The target, a ferrous iron transporter FeoA-like domain-containing protein from Alphaproteobacteria: MRKIPTSLDQLANRQRAVISGFLAAHGGLTQKLREIGFAEGDEVEILHRGLIGGSPLSVRLNRCIIALRKTEASQIQVVCVS

The starting binder, a nanobody (VHH) of 120 residues: EVQLAESGGGLVEPGGSLRLSCAASGRISSIFLMGWGRQAPGKQRELVATITIRGGAYYVDSVKGRFTISRDNAKNTVYLQMNSLKPEDTAVYYCNAYTSGGGGGATESWGQGTQVTVSS

The two are predicted to dock like this:
């Protein structure tokens, strides 16, 4: 049984984590996420999930709230802090 | 790679205090998370406290209010101030750090540990 999420989309609501990296080293999605502001060491938390498929996700990135698709969140690797 | 050197463990009476230190060296620029774990005899290693590069501190419930994690970025050192120590805090305490390797994952490094014994 996996107790520890490895990507942002796998966090439980209100589970706190820090970004450890991105699954794909290349590609436009990783670069777009970095331009939005996602970076290693940043604190993240899922606040809310949408009704359809649990998407979009409302994500706290440090002090900001950003909407992500589940597929975008799955590219963001995390380490839980709690 | 990152090297972690713990210090500050010892024998203390219940109610006493200890301060653990963990100095990081090597490829420290990629560290994004540091913390402390502990392992008591016959038990699994458990997380105790973590601190983010932004200064966010997180604790397991059993130590909240008694232990304080802090970080001196200039010295690349993390501290664990342990107050009101109890016999159940007896364990080997390990410093850990997570570094990004440029890929999508993280590398976890652990120190060799320092023994804390709380005995009456």
């Amino acid at each position: 049984m996996r107790k520890i999420p490895t990507s942002l989309d796998q966090l439980a609501n209100r589970q706190r984590a820090v970004i450890s990296g991105f699954l794909a080293a290349h590609g436009g999605l990783t670069q777009k996420l970095r331009e939005i502001g996602f970076a290693e060491g940043d604190e993240v938390e899922i606040l809310h999930r949408g009704l359809i498929g649990g998407s979009p996700l409302s994500v706290r990135l440090n002090r900001c709230i950003i909407a992500l698709r589940k597929t975008e969140a799955s590219q963001i690797q995390v380490v839980c802090v709690s | 790679e990152v090297q972690l050197a713990e210090s500050g463990g010892g024998l203390v009476e219940p109610g006493g205090s200890l301060r653990l230190s963990c100095a990081a060296s090597g490829r420290i620029s990629s560290i994004f998370l540091m913390g402390w774990g502990r392992q008591a005899p016959g038990k699994q290693r458990e997380l105790v406290a973590t601190i983010t590069i932004r200064g966010g501190a997180y604790y397991v419930d059993s130590v909240k209010g008694r232990f304080t994690i802090s970080r001196d970025n200039a010295k690349n050192t993390v501290y664990l101030q342990m107050n009101s120590l109890k016999p159940e805090d007896t364990a080997v305490y390990y410093c850990n750090a997570y570094t990004s390797g440029g890929g999508g994952g993280a590398t976890e490094s652990w120190g060799q540990g320092t023994q804390v014994t709380v005995s009456s």

Residues are numbered sequentially along each chain, not by an antibody scheme. The site lies mostly on the target's strands, where hydrophobic V18, I19, V79 and V81 adjoin G41 and the acidic D42 and E43. The nanobody covers the hydrophobic part with F32 and L33 of CDR1 and Y98 of CDR3, while T52, R54 and Y58 of CDR2 meet the acids. All structures and all shifts in binding described here are computed, and none has been checked by experiment.

## Variant 1: R54H/G104F

The starting design is the first lead. Its R54 forms a salt bridge with target D42 and a hydrogen bond to N62, while G104 in CDR3 grazes target G21, F22 and Q77. With R54H/G104F, the model finds binding about as likely as before, and the lead stays.

H54 hydrogen-bonds to target D42, F104 finds no steady partner, and binder G103 gains a backbone hydrogen bond with target F22. These bonds may offset the lost salt bridge.

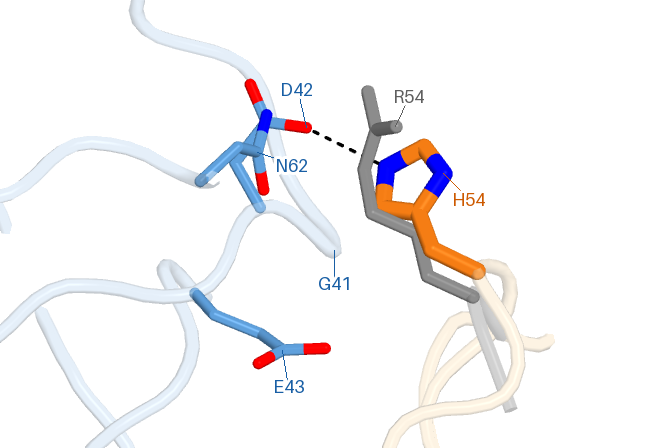
R54H beside target D42, E43 and N62, with the old side chain gray, the new one orange and target residues blue. The close-ups each come from a single predicted structure, whose polar contacts are dashed; the text follows the consensus of the predictions, so the two can differ.

## Variant 2: I53N/R54G

I53N/R54G replaces two CDR2 neighbors: I53, which rests on target G41, and R54, the partner of target D42 and N62. By the model, this variant is less likely to bind.

Neither new residue holds a contact, and binder L33 leaves target V18. Unlike histidine, glycine has no side chain to offer D42, which may matter, though the loss of I53 could also be responsible.

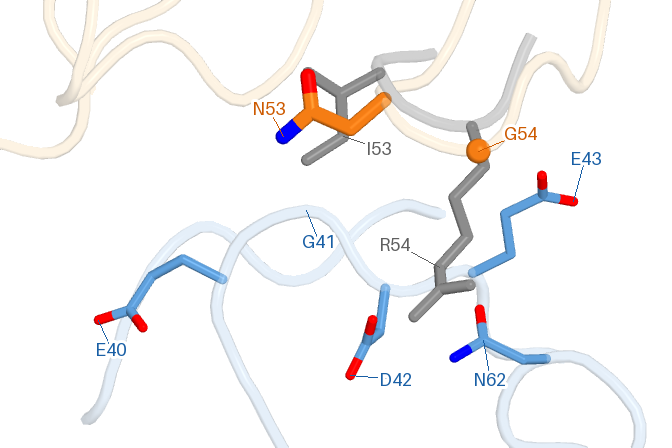
I53N and R54G near target G41, D42 and N62.

## Variant 3: F32W/L33F

In CDR1, F32 lies against target V18, I19, S20, G41 and V79, and L33 against target V18 and V81. F32W/L33F enlarges both side chains and leaves the nanobody far less likely to bind, by the model.

No reliable placement emerges. Both residues remain hydrophobic, so the likely trouble is excess bulk at one position or both.

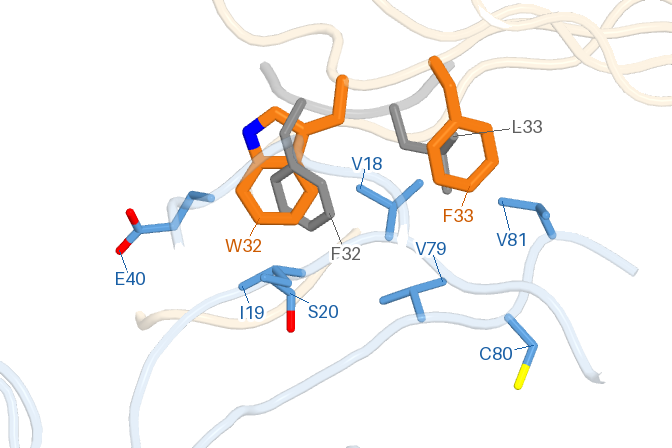
F32W and L33F with target V18, I19, S20, V79 and V81.

## Variant 4: L33E/Y58F

L33E/Y58F alters the leucine on target V18 and V81, along with the CDR2 tyrosine that touches target R16, E43 and V81 and hydrogen-bonds to E43. The model makes binding far less likely.

The complex is too uncertain to assign contacts. A carboxylate against valines is probably costly, and phenylalanine lacks the hydroxyl for E43, but the two effects cannot be separated.

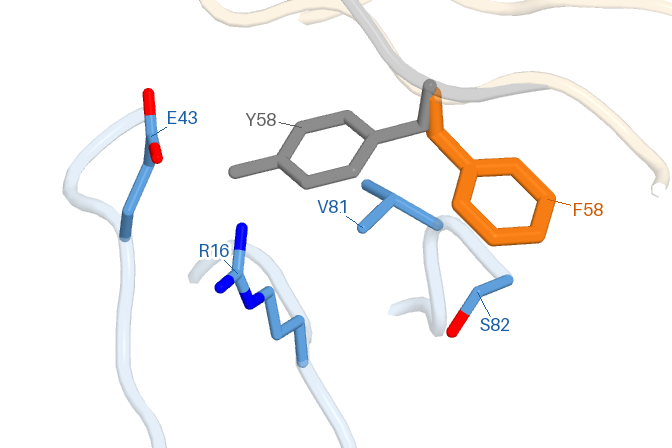
Y58F laid onto the earlier design's pose, near target R16, E43 and V81.

## Variant 5: T52S/G103N

T52 in CDR2 contacts target V18 and hydrogen-bonds to E43, while G103 in CDR3 brushes target F22. The T52S/G103N variant is more likely to bind, by the model, and becomes the current lead.

S52 hydrogen-bonds to the backbone of target G41, while N103 only skims target F22, L23 and Q77. Binder R54 settles against target G41 and D42, and Y58 against V18, although binder L33 and I53 loosen. Removing threonine's methyl group may let CDR2 seat differently, but neither substitution is tested alone.

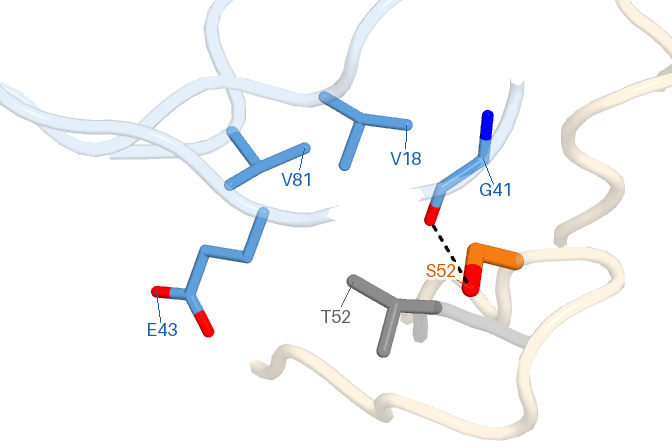
T52S among target V18, G41, E43 and V81.

## Variant 6: G56F

G56F adds an aromatic ring at a CDR2 position with no steady target contact. The predicted likelihood of binding is essentially unchanged, and the substitution is not kept.

F56 lies against target E43 and N62. Covering these polar residues may cost about as much as it returns in this design.

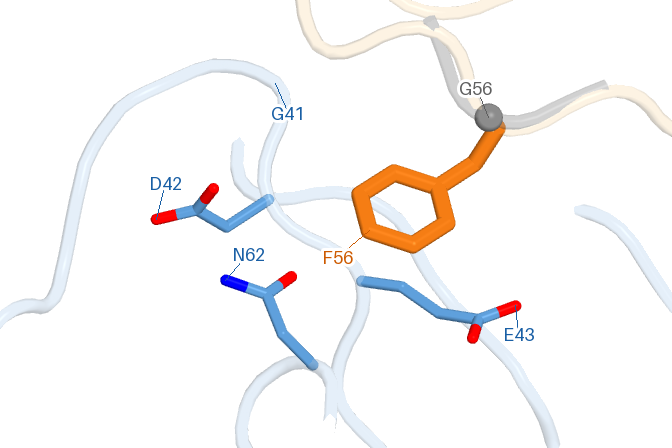
G56F near target G41, D42, E43 and N62.

## Variant 7: G102A/G105F

G102A/G105F replaces two CDR3 glycines, the first lightly touching target F22 and L23, the second target S20 and Q77. By the model, the variant is about as likely to bind as the current lead, which stays.

F105 reaches target L23 and Q77, while A102 has no lasting contact. Again, a new ring on the surface brings no evident gain, perhaps because lost loop flexibility offsets it.

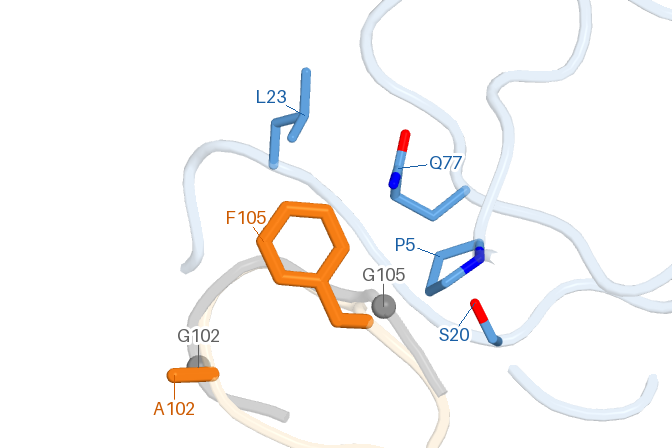
G102A and G105F with target P5, S20, L23 and Q77.

## Variant 8: S100Y/N103E

In CDR3, S100 hydrogen-bonds to the backbone of target S20, and N103 skims target F22, L23 and Q77. Binding is less likely with S100Y/N103E, according to the model.

The nanobody shifts, putting Y100 on target G41 and E103 near H26. Despite new contacts elsewhere, binder F32 loses target I19, S20 and V79. Tyrosine may be too large for the serine's place, though the added charge could contribute.

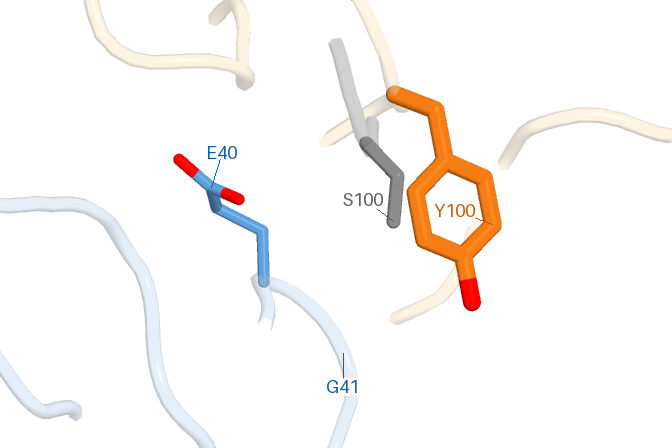
S100Y near target E40 and G41, with the old binder laid onto the new pose.

## Variant 9: A106Q

A106Q lengthens a CDR3 residue in marginal contact with target S20 and V79. The model judges the result less likely to bind.

Q106 leans on target V79, but the backbone of binder G104 loses its hydrogen bond to target S20. The longer side chain seems to gain its contact at the expense of the loop's fit.

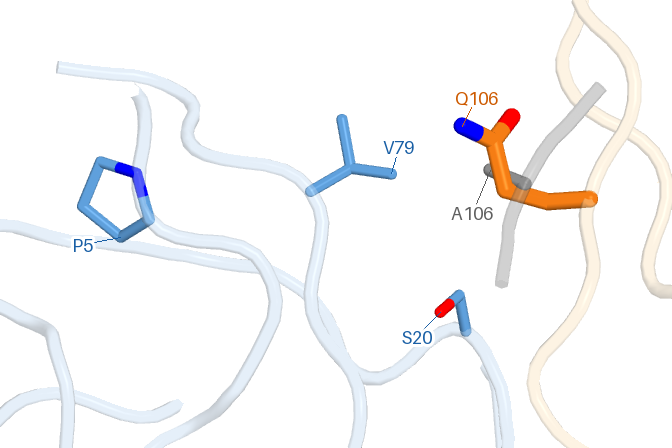
A106Q beside target P5, S20 and V79.

## Variant 10: F32Y/G102K

In the current lead, F32 sits on target V18, I19, S20, E40 and V79, while G102 grazes target F22 and L23. F32Y/G102K is far less likely to bind, by the model.

No dependable arrangement is found. Burying a hydroxyl without a partner would be costly at position 32, although the lysine may also disturb CDR3.

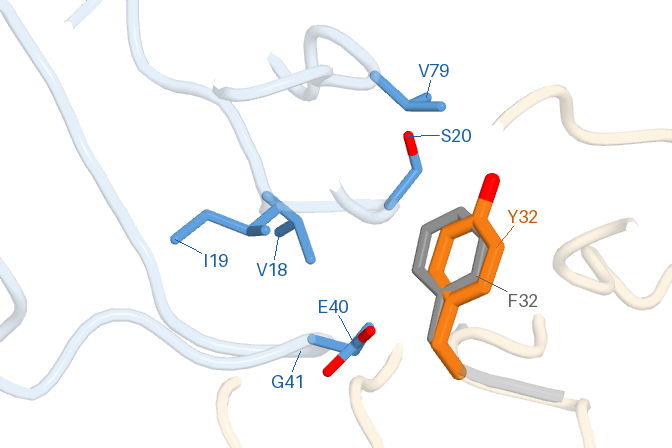
F32Y laid onto the earlier design's pose, among target V18, I19, S20, E40 and V79.

## Variant 11: Y98R/G105P

Y98R/G105P changes the CDR3 tyrosine resting on target V79 and a glycine just reaching target S20 and Q77. In the model, the pair makes binding less likely.

R98 still touches V79 and P105 brushes Q77, but binder G104 loses its bond to S20. Proline may constrain the loop, and arginine may be unwelcome near the target's basic R2 and K3.

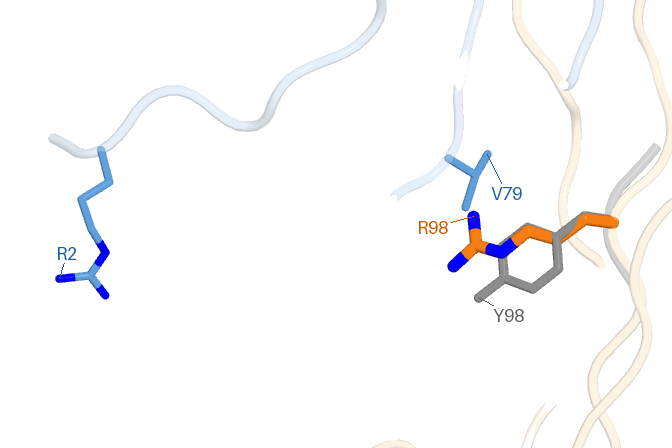
Y98R with target R2 and V79.

## Variant 12: F32I/R54Y

F32I/R54Y replaces both the ring on the target's hydrophobic patch and the arginine paired with target D42. This variant comes out far less likely to bind in the model.

The binder moves. I32 misses target I19 and V79, Y54 offers target D42 a hydrogen bond in place of a salt bridge, and S52 loses target G41. Both parts of the interface appear to suffer.

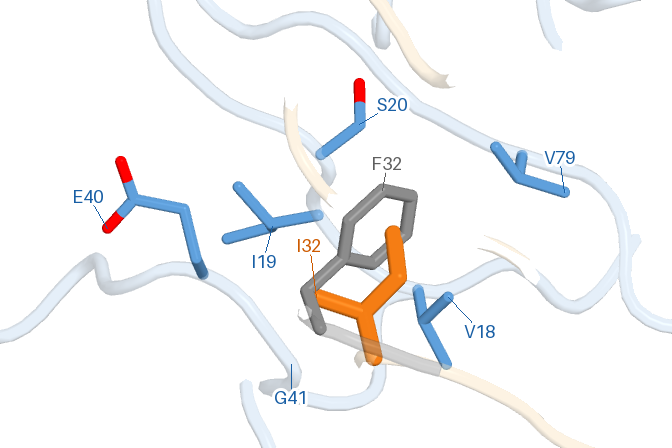
F32I among target V18, I19, S20, E40, G41 and V79.

## Variant 13: L33K/Y98R

Binder L33 now only skirts target V18, V79 and V81, while Y98 rests on V79. L33K/Y98R makes both positions positive, and by the model the nanobody is far less likely to bind.

Its placement cannot be trusted. Variants carrying either charge at position 33 have now fared badly, suggesting that the nearby valines favor a nonpolar neighbor, though each carries a second substitution.

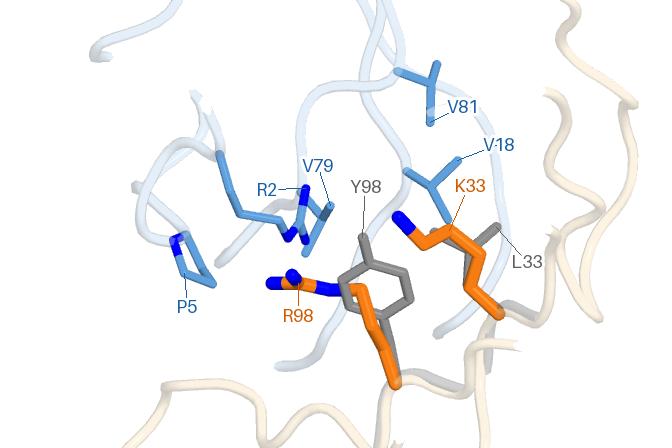
L33K and Y98R laid onto the earlier design's pose, near target R2, V18, V79 and V81.

## Variant 14: Y98D

Y98D exchanges the tyrosine on target V79 for a short acidic side chain. The model finds this variant more likely to bind, and it becomes the current lead, with T52S/G103N retained.

D98 forms a salt bridge with target K3, which framework L47 also now touches. Binder S52 moves its hydrogen bond from target G41 to E43, and F32 loses target V18 and I19. Charge pairing probably explains the gain, consistent with the poorer results of both variants carrying R98.

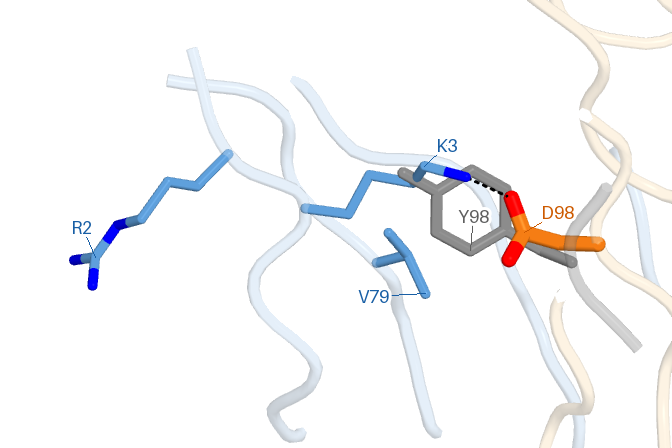
Y98D beside target R2, K3 and V79.

## Variant 15: G56F/G102A

In the current lead, the backbone of G56 hydrogen-bonds to target E43, and G102 just reaches target A25. With G56F/G102A, binding becomes more likely, by the model, and both substitutions are carried forward.

F56 lies on target E43 and N62, while A102 has no steady partner. Binder F32 regains target V18 and I19, and S52 returns from E43 to the G41 backbone. Both substitutions appeared earlier in variants that made no difference, so the benefit probably depends on their combination or on the presence of D98.

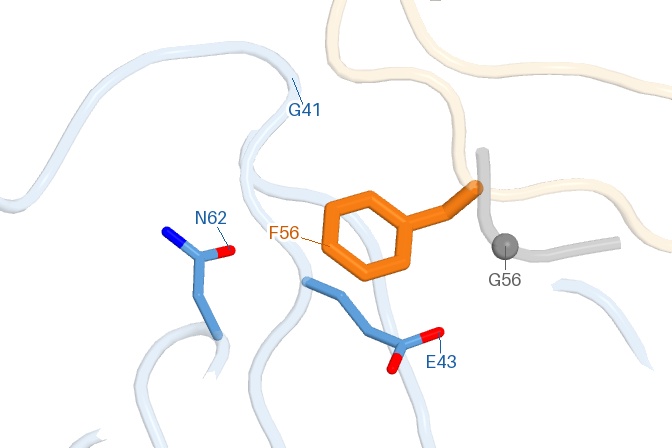
G56F with target G41, E43 and N62.

## Variant 16: T50P/I53H

T50P/I53H affects two lightly engaged CDR2 residues, T50 near target M1 and V81, and I53 near target E40 and G41. The variant is far less likely to bind, by the model.

Neither replacement holds a contact, and binder L47, N96 and D98 each lose an interaction with target K3. Proline may distort the backbone and unsettle that region, though histidine's part is unknown.

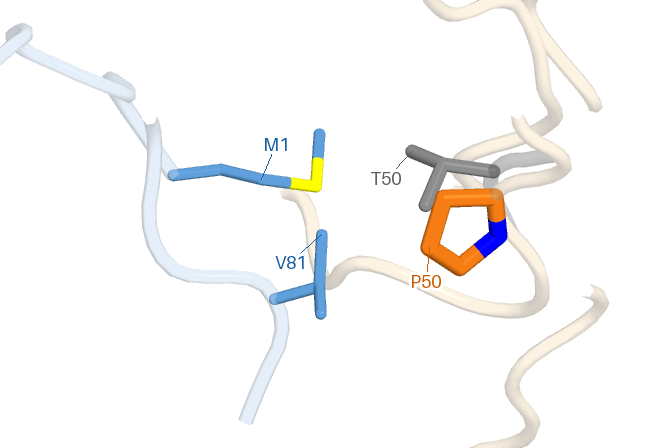
T50P near target M1 and V81.

## Variant 17: S30N/A57K

Neither S30 in CDR1 nor A57 in CDR2 touches the target steadily. S30N/A57K leaves the modelled likelihood of binding about level, and the current lead stands.

Both new residues also stay clear of the target, which fits the outcome. The only added contact is between binder F56 and target D42.

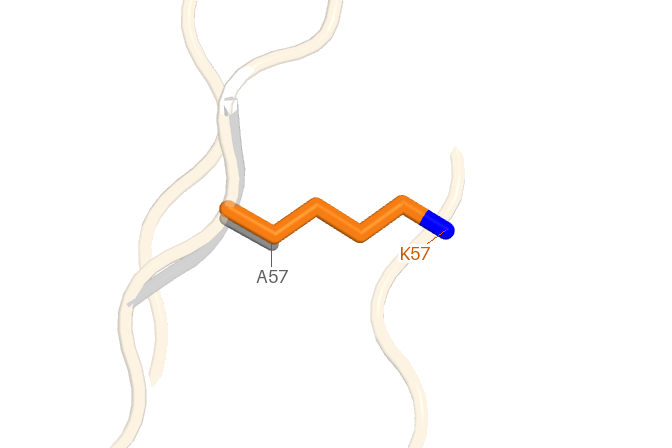
A57K, with no target residue close enough to be drawn.

## Variant 18: S30N

S30N now comes alone, at the same CDR1 position outside the interface. By the model, this nanobody is less likely to bind than the current lead.

N30 has no steady target contact. Some packing is gained elsewhere, but binder D98 no longer lies against target K3, and binder E108 loses its salt bridge to that lysine. Local contacts do not explain this distant effect, or why A57K appears to offset it.

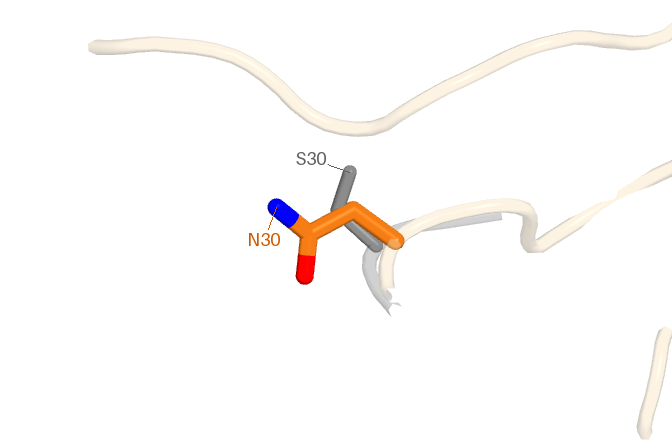
S30N, with no target residue near enough to show.

## Variant 19: A106S

A106S adds a hydroxyl to the CDR3 alanine that grazes target V79. The model rates binding less likely, so alanine stays.

S106 touches target P5, and binder R45 and Y58 gain contacts with target M1 and E43, respectively. These gains do not account for the decline. Since glutamine also does worse here, the position may prefer a small nonpolar residue.

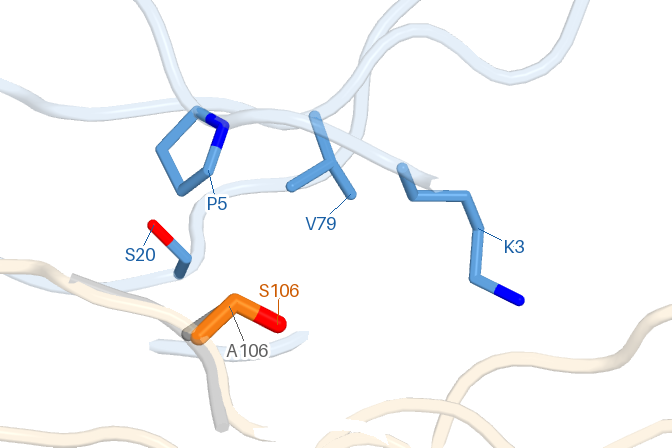
A106S near target K3, P5, S20 and V79.

## What the target favors

The best design is variant 15, which carries T52S/G56F/Y98D/G102A/G103N and is far more likely to bind than the starting nanobody, by the model. Its interface is predicted with confidence.

Its sequence: EVQLAESGGGLVEPGGSLRLSCAASGRISSIFLMGWGRQAPGKQRELVATISIRGFAYYVDSVKGRFTISRDNAKNTVYLQMNSLKPEDTAVYYCNADTSGANGGATESWGQGTQVTVSS

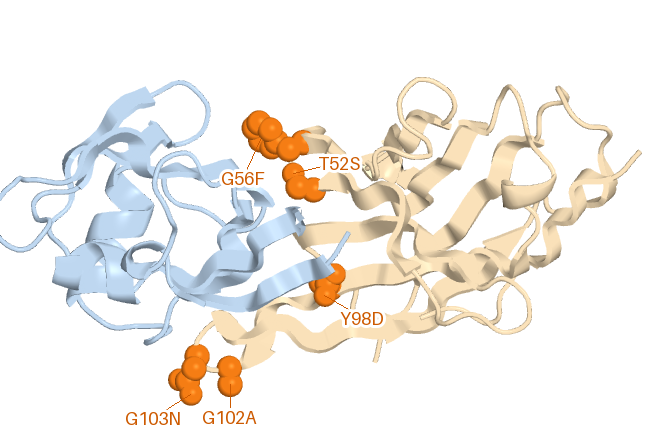
The final complex, with the target pale blue, the binder pale orange and side chains that differ from the start as orange spheres.

The predictions favor a hydrophobic center flanked by complementary charges. At the center, phenylalanine at binder position 32 covers target V18, I19, S20 and V79. On the acidic side, positive R54 pairs with target D42, small polar S52 bonds to the G41 backbone, aromatic F56 covers E43 and N62, and Y58 hydrogen-bonds to E43 while resting on V18 and V81.

On the basic side, target K3 is met by the binder's acidic D98 and E108, supported by N96 and L47. Aspartate at 98 has the clearest evidence, as the only substitution to improve the prediction by itself. Small CDR3 residues supply close hydrogen bonds, from S100 to target S20 and from G104 to target S20 and F22.

The predictions disfavor glutamine or serine at binder position 106, and S30N alone. With less certainty, because the substitutions come in pairs, they also argue against replacing F32, placing charge or bulk at 33, proline at 50 or 105, glycine at 54, a positive charge at 98, or a large ring at 100.